# Minibinder design against a Pikeienuella monooxygenase

The target was an antibiotic biosynthesis monooxygenase from Pikeienuella, or possibly one domain of it.

Target sequence: MIVITGEIEFHPEDAWPAMSAALAMMESSAAEDGCFVYRFYADILNPRRFRVYEEWRDEAALQAHFRSPHMAVFQEKLGKLRVLDRRLYRMSVDVVASLGAGAGGV

Starting binder: GRPSLKELNKIRKDFFAEQRKLFAKEKKKILKEAAADSPEGKARLKALREKYFPKRNKFYLKLFALIAASGFTLRDALKAS

Co-folded model of the target and the binder:
């Protein structure tokens, strides 16, 4: 399994259109074969800074994602926005273990 | 009562329109006194951005709280805008 995660910070005036582009990207990416998770989260303390979190079955699924029409649309939309910071990381994951859905009281 | 999605969109648009107007006025004053690429111009433009960015961040937090208190999701507000 491949994890993609990172942070993107936008100029405050661009945060609303960035959220709109991210919503469309989440909806399209979630429908891809081999996409397990694709989500953007806004930082509570700086809501123009987003964390993306993605889980992909394998390299083939990830490469198909990079070639997708909705990726091209997303990159075009981002090209019109003022990105102040961008950091993305790729991780290869061999083992996933659930810590459980929590017992009551803790 | 609670704001509609149309009223929430207007609140957002009006806030940023006023912020752009105030920022542009101060930026124009700076650029009459210093070139944008000069050391003084760069420092004053940086300070101007640092004056306005926290105000815009605080507004988003209030807007998100108001959207939720109005019975809407952020998805609803984004699709209506």
């Amino acid at each position: 399994m491949i994890v993609i995660t990172g942070e993107i910070e936008f100029h405050p005036e661009d945060a609303w259109p960035a959220m709109s582009a991210a919503l469309a990207m989440m909806e399209s990416s979630a429908a891809e074969d081999g996409c397990f998770v694709y989500r953007f989260y806004a930082d509570i303390l700086n809501p123009r800074r987003f964390r993306v979190y993605e889980e992909w079955r394998d390299e083939a699924a990830l490469q198909a994602h990079f070639r997708s029409p909705h990726m091209a649309v997303f990159q075009e939309k981002l090209g019109k926005l003022r990105v102040l910071d961008r950091r993305l990381y790729r991780m290869s994951v061999d083992v996933v273990a659930s810590l459980g859905a929590g017992a009551g009281g803790v | 009562g609670r704001p509609s999605l149309k009223e929430l969109n207007k609140i957002r648009k009006d806030f940023f329109a006023e912020q752009r107007k105030l920022f542009a006025k101060e930026k124009k004053k700076i650029l009459k006194e210093a070139a944008a690429d000069s050391p003084e111009g760069k420092a004053r433009l940086k300070a101007l951005r640092e004056k306005y960015f926290p105000k815009r961040n605080k507004f988003y937090l209030k807007l998100f709280a108001l959207i939720a208190a109005s019975g809407f999701t952020l998805r609803d507000a984004l699709k209506a805008s």

All structures and effects on binding here were computed rather than measured, and may be mistaken.

## 1. Phe16→Met, Phe64→Glu, Leu78→Asn

The first mutant combined Phe16→Met, Phe64→Glu and Leu78→Asn in the binder, and the modelled interaction got weaker. In the parent, the best design so far, Phe16 lay against target Glu13, Phe64 against Met19 and Pro47, and Leu78 against Trp16, Met19 and Leu23. The mutant could not be placed reliably. Polar groups facing hydrophobic surface were a plausible cause, though no edit was isolated.

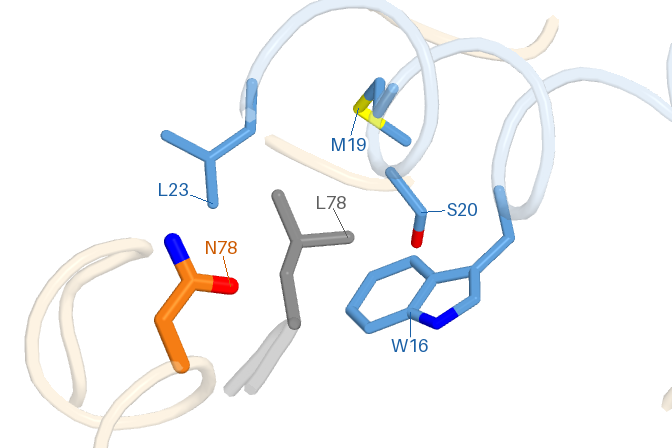
Leu78→Asn overlaid on the parent's pose near target Trp16, Met19 and Leu23, with the old side chain gray, the new one orange and target residues blue. Dashes in these pictures mark polar contacts in a single prediction; some don't hold up in repeat predictions, and the text doesn't count them.

## 2. Leu74→Val, Leu78→Ile, Ser81→Val

Together, Leu74→Val, Leu78→Ile and Ser81→Val had a negative predicted effect. All three original residues, in the binder's third helix and its tail, touched target Trp16, and Ser81 also hydrogen-bonded to it. No dependable pose emerged. Valine cannot replace serine's hydroxyl, and β-branched side chains may have fitted this surface less well.

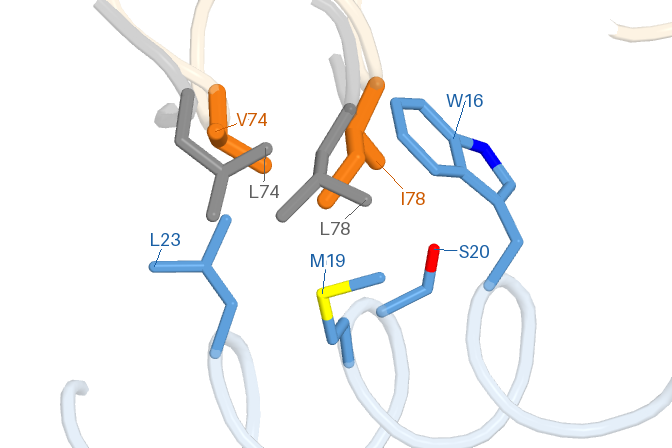
Leu74→Val and Leu78→Ile overlaid on the parent's pose beside target Trp16, Met19 and Leu23.

## 3. Asn57→Asp

Asn57→Asp left the modelled interaction essentially unchanged, and the parent was kept. From the binder's second helix, Asn57 had hydrogen-bonded to target loop residues Asn46 and Arg48 and rested on Pro47. Aspartate exchanged these contacts for a salt bridge with Arg48, apparently an even trade.

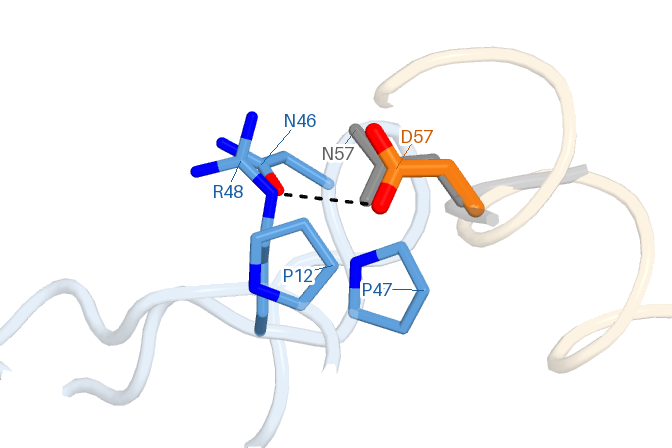
Asn57→Asp beside target Asn46, Pro47 and Arg48.

## 4. Leu61→Tyr

With Leu61→Tyr, the modelled interaction weakened. Leucine had leaned on target Pro47 from the second helix. An aromatic ring can also pack well against proline, but the mutant's placement was uncertain, so the contacts offered no explanation.

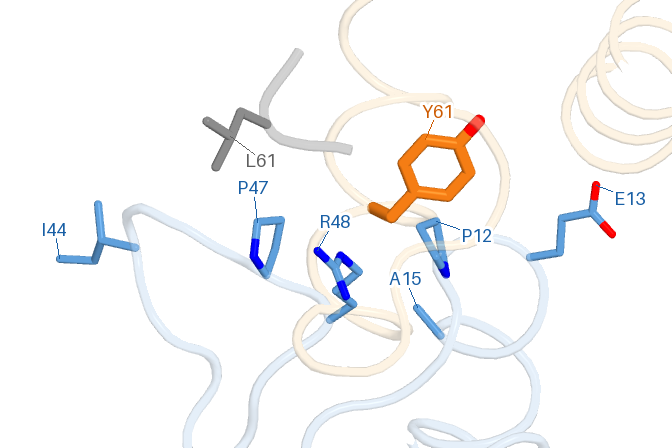
Leu61→Tyr overlaid on the parent's pose near target Ile44 and Pro47.

## 5. Asn57→His

The predicted effect of Asn57→His was negative. The amide's hydrogen bonds to target Asn46 and Arg48 gave way to no convincing arrangement. Histidine is bulkier and lacks a negative charge to attract arginine, so this spot may prefer a small, oxygen-bearing side chain.

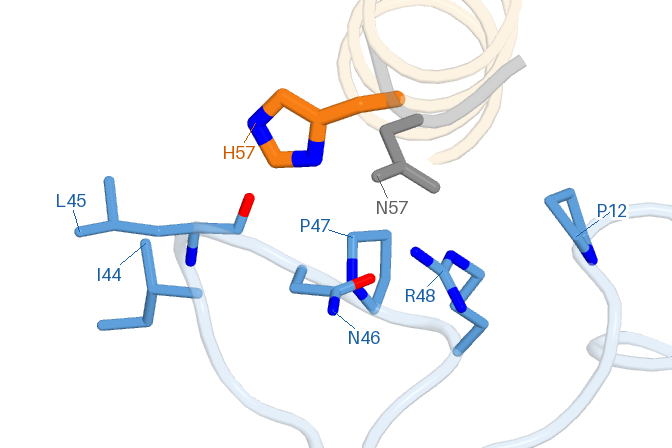
Asn57→His near target Asn46, Pro47 and Arg48.

## 6. Arg56→Gln

Arg56→Gln strengthened the modelled interaction, and this mutant became the parent. Arginine, in the second helix, had touched target Pro12 and formed a salt bridge with Glu13. Glutamine kept only the Pro12 contact, while binder Phe16 newly reached that proline. Better packing around the ring may have outweighed the lost ion pair.

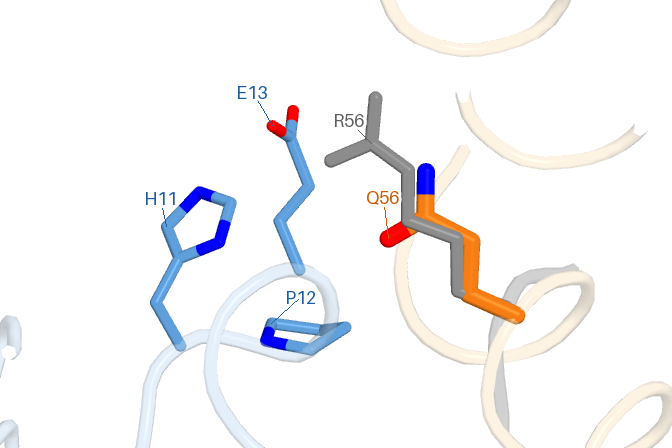
Arg56→Gln beside target His11, Pro12 and Glu13.

## 7. Leu61→Tyr

On the Gln56 parent, Leu61→Tyr made the modelled interaction much weaker. Leucine again lay against target Pro47, whereas the tyrosine mutant had no trustworthy pose. The cause remained unclear.

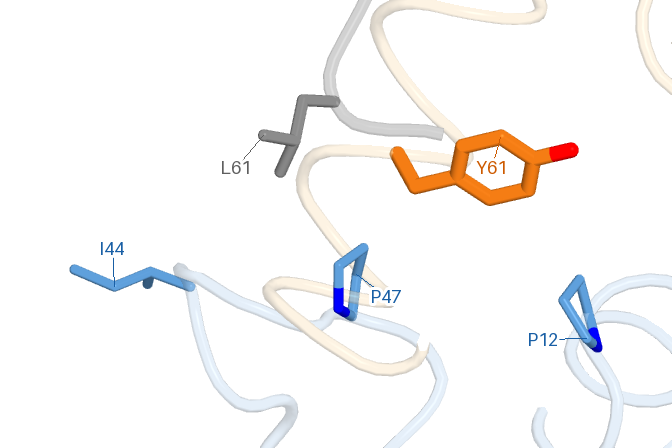
Leu61→Tyr overlaid on the parent's pose near target Pro12, Ile44 and Pro47.

## 8. Asn57→Asp

Adding Asn57→Asp to the Gln56 parent had a neutral predicted effect, so it was not retained. Aspartate packed against target Arg48 and formed a salt bridge with it. However, the Asn46 hydrogen bond went, and both this residue and binder Tyr60 lost touch with Pro47. Gains and losses seemed to cancel.

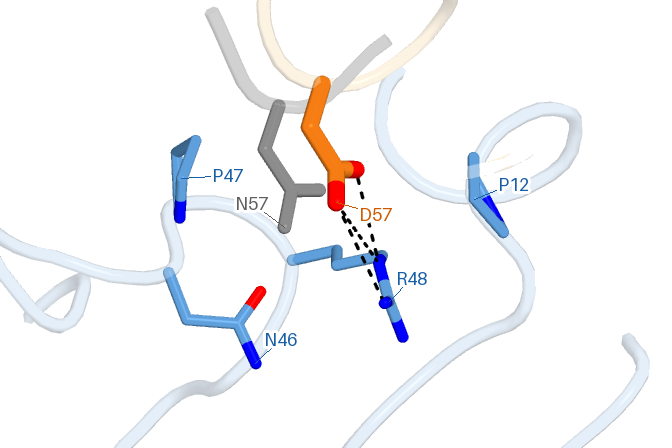
Asn57→Asp next to target Asn46, Pro47 and Arg48.

## 9. Arg12→Ile

Arg12→Ile had a strongly negative predicted effect. The arginine, in the binder's first helix, had lain against target Trp16, and without it the complex was poorly defined. Arginine's long chain and flat, charged tip suit an indole ring, which a short branched residue may not reach.

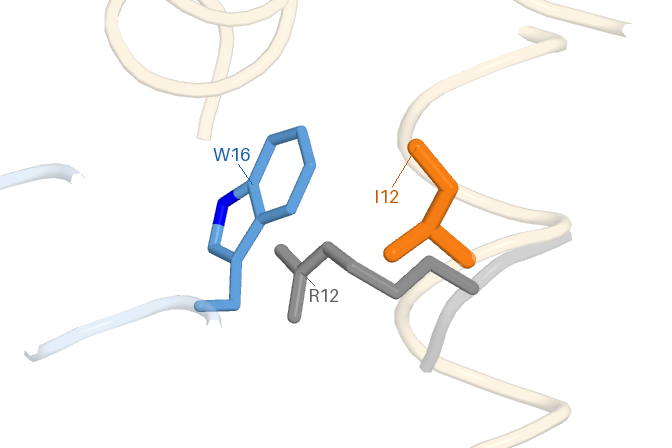
Arg12→Ile overlaid on the parent's pose beside target Trp16.

## 10. Ile67→Trp

The modelled interaction was far weaker after Ile67→Trp. Isoleucine, in the second helix, was among the side chains enclosing target Trp16. The mutant found no reliable binding position, perhaps because another indole overcrowded that pocket.

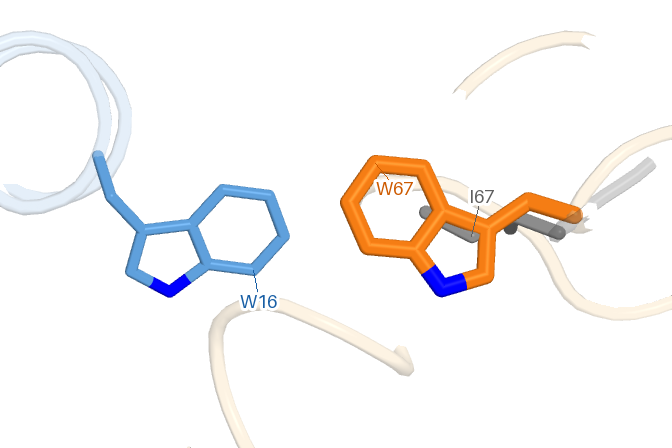
Ile67→Trp near target Trp16.

## 11. Arg20→His, Tyr60→Trp, Leu78→Val

A mutant carrying Arg20→His, Tyr60→Trp and Leu78→Val gave a weaker modelled interaction. Binder Arg20's salt bridge to target Glu13 became a hydrogen bond from histidine. Tyr60 had hydrogen-bonded to the target backbone at Pro12 and Trp16; tryptophan kept only the Pro12 bond and no longer touched Met19. Val78 also lost Met19, while contacting target Ser20.

Elsewhere, binder Asn57 lost its bond to Asn46, and binder Leu74 came away from Trp16. The interface appeared looser, though no single edit could be blamed.

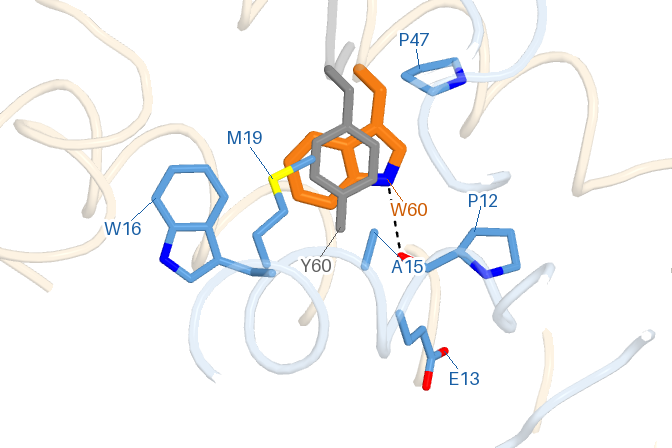
Tyr60→Trp among target Pro12, Ala15, Trp16, Met19 and Pro47.

## 12. Lys10→Glu, Phe53→Tyr, Gln56→Ser

For Lys10→Glu, Phe53→Tyr and Gln56→Ser combined, the predicted effect was negative. Lys10 had made no consistent target contact, but Phe53 covered target His11 and Pro12, and Gln56 also touched Pro12. The new pose was unresolved. An added hydroxyl at 53 or a shorter side chain at 56 could have disturbed the packing around that proline.

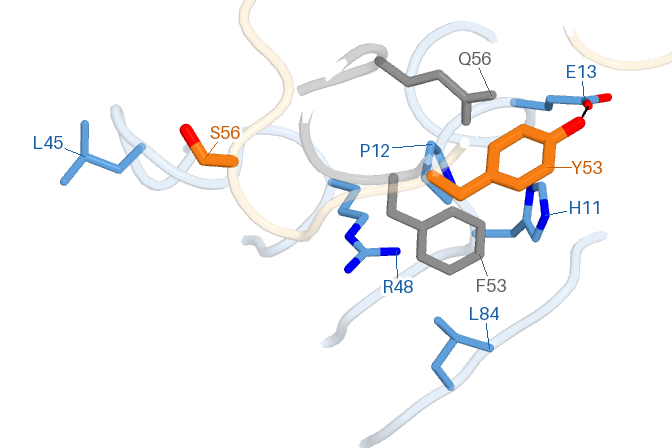
Phe53→Tyr and Gln56→Ser near target His11, Pro12 and Glu13.

## 13. Gln56→Met, Leu61→Tyr, Lys79→Arg

Gln56→Met, Leu61→Tyr and Lys79→Arg together made the modelled interaction stronger, and all were carried forward. Methionine kept the contact with target Pro12, using a less polar side chain. Tyr61 stayed on target Pro47 and added a hydrogen bond to the Ile44 backbone. Arg79 preserved lysine's salt bridge to target Glu27 but not its Leu23 contact, and binder Asn57 lost its bond to Asn46.

Tyrosine alone had twice been unfavorable, so its fit seemed to depend on the accompanying edits. The gain could be credited only to the combination.

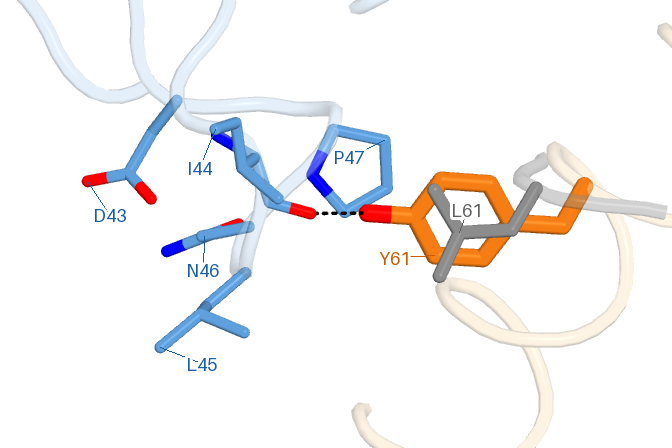
Leu61→Tyr beside the target loop from Asp43 to Pro47.

## 14. Arg12→Val, Phe53→Tyr, Leu74→Arg

Combining Arg12→Val, Phe53→Tyr and Leu74→Arg sharply weakened the modelled interaction. Binder Arg12 and Leu74 had both flanked target Trp16, while Phe53 sat on target His11 and Pro12. The mutant could not be positioned with confidence. Valine may have shared isoleucine's lack of reach at 12, but a charge at 74 or a hydroxyl at 53 could also have contributed.

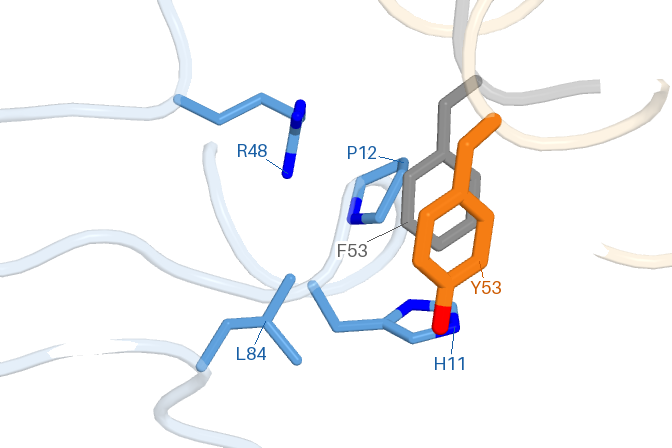
Phe53→Tyr near target His11, Pro12, Arg48 and Leu84.

## 15. Phe53→Ile, Leu74→Met, Leu78→Tyr

Phe53→Ile, Leu74→Met and Leu78→Tyr produced a large negative predicted effect. The edits removed the ring facing target His11 and Pro12, altered a Trp16 contact, and enlarged the residue lying across target Trp16, Met19, Ser20 and Leu23. No credible pose resulted. Since the replacements were largely hydrophobic, shape was the likelier problem.

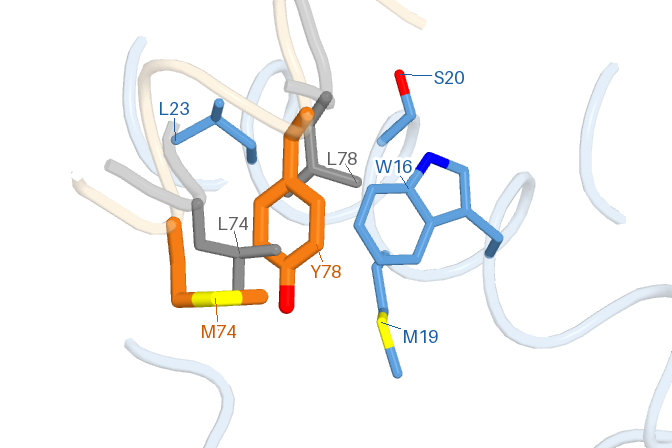
Leu78→Tyr and Leu74→Met overlaid or shown in close-up beside target Trp16, Met19, Ser20 and Leu23.

## 16. Asn57→Asp

In the parent carrying Met56, Tyr61 and Arg79, Asn57→Asp had a positive predicted effect and was kept. Asparagine had touched target Pro47 and hydrogen-bonded to Arg48. Aspartate packed against both and formed a salt bridge with Arg48, although binder Tyr60 lost contact with Met19.

This time the Asn46 bond was already gone and the Pro47 contact survived. That may explain why a previously neutral edit now helped.

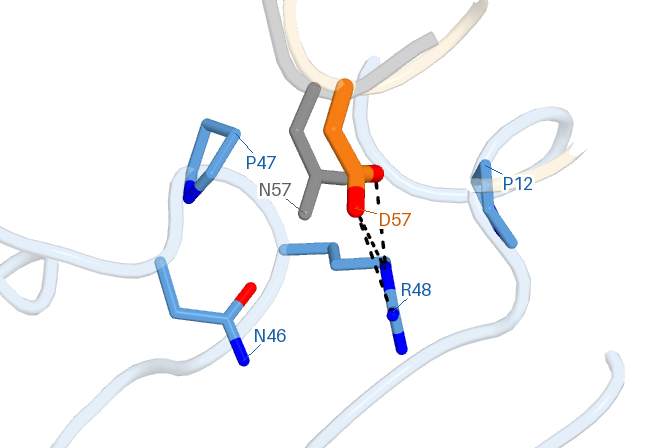
Asn57→Asp alongside target Asn46, Pro47 and Arg48.

## 17. Phe53→Lys

Phe53→Lys left the modelled interaction much weaker. Phenylalanine had offered a flat, nonpolar face to target His11 and Pro12, and the lysine mutant had no well-defined pose. Losing that face, and adding positive charge near target Arg48, were plausible causes.

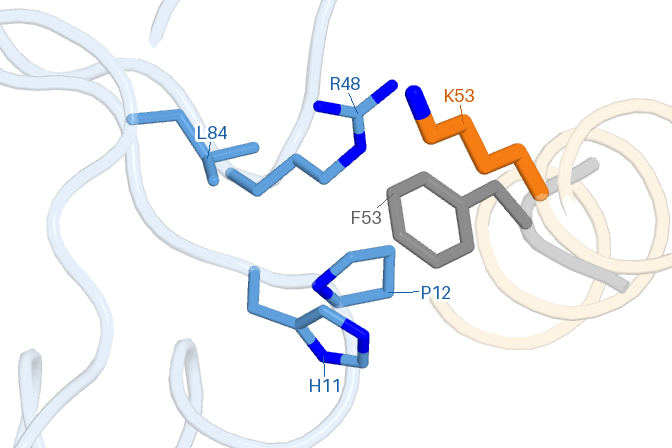
Phe53→Lys near target His11, Pro12, Arg48 and Leu84.

## The best design and what the target favors

Mutant 16 was the best design, carrying Arg56→Met, Asn57→Asp, Leu61→Tyr and Lys79→Arg. Its modelled interaction was far stronger than the starting binder's, and its interface was confidently predicted.

Final binder: GRPSLKELNKIRKDFFAEQRKLFAKEKKKILKEAAADSPEGKARLKALREKYFPKMDKFYYKLFALIAASGFTLRDALRAS

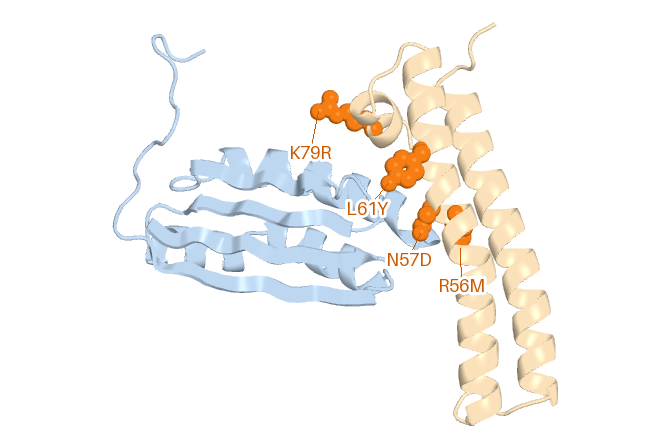
The final complex, with the target pale blue, the binder pale orange and side chains that differ from the start as orange spheres.

The predictions favored a close enclosure of target Trp16 by binder Arg12, Tyr60, Leu63, Ile67, Leu74, Ala77 and Leu78, with a hydrogen bond from Ser81. Binder Phe64 and Leu78 extended the nonpolar cover over Met19, and Leu78 reached Leu23. Around target Pro12, they favored phenylalanine at 53, a long uncharged residue at 56, and Tyr60 bonded to the backbone.

At the target's loop, the preferred residues were aspartate at 57, paired with Arg48, and tyrosine at 61, bonded to the Ile44 backbone. Both depended on context: Tyr61 was favorable only alongside Met56 and Arg79, and Asp57 only after that combination. Positive side chains complemented the target's acids, with binder Arg20 meeting Glu13, and Arg75 and Arg79 meeting Glu27.

The single edits most clearly disfavored were isoleucine at 12, lysine at 53, tryptophan at 67, histidine at 57 and tyrosine at 61 without its partners. Every mutant that replaced Leu74 or Leu78 also had weaker predicted binding, although those edits always came with others.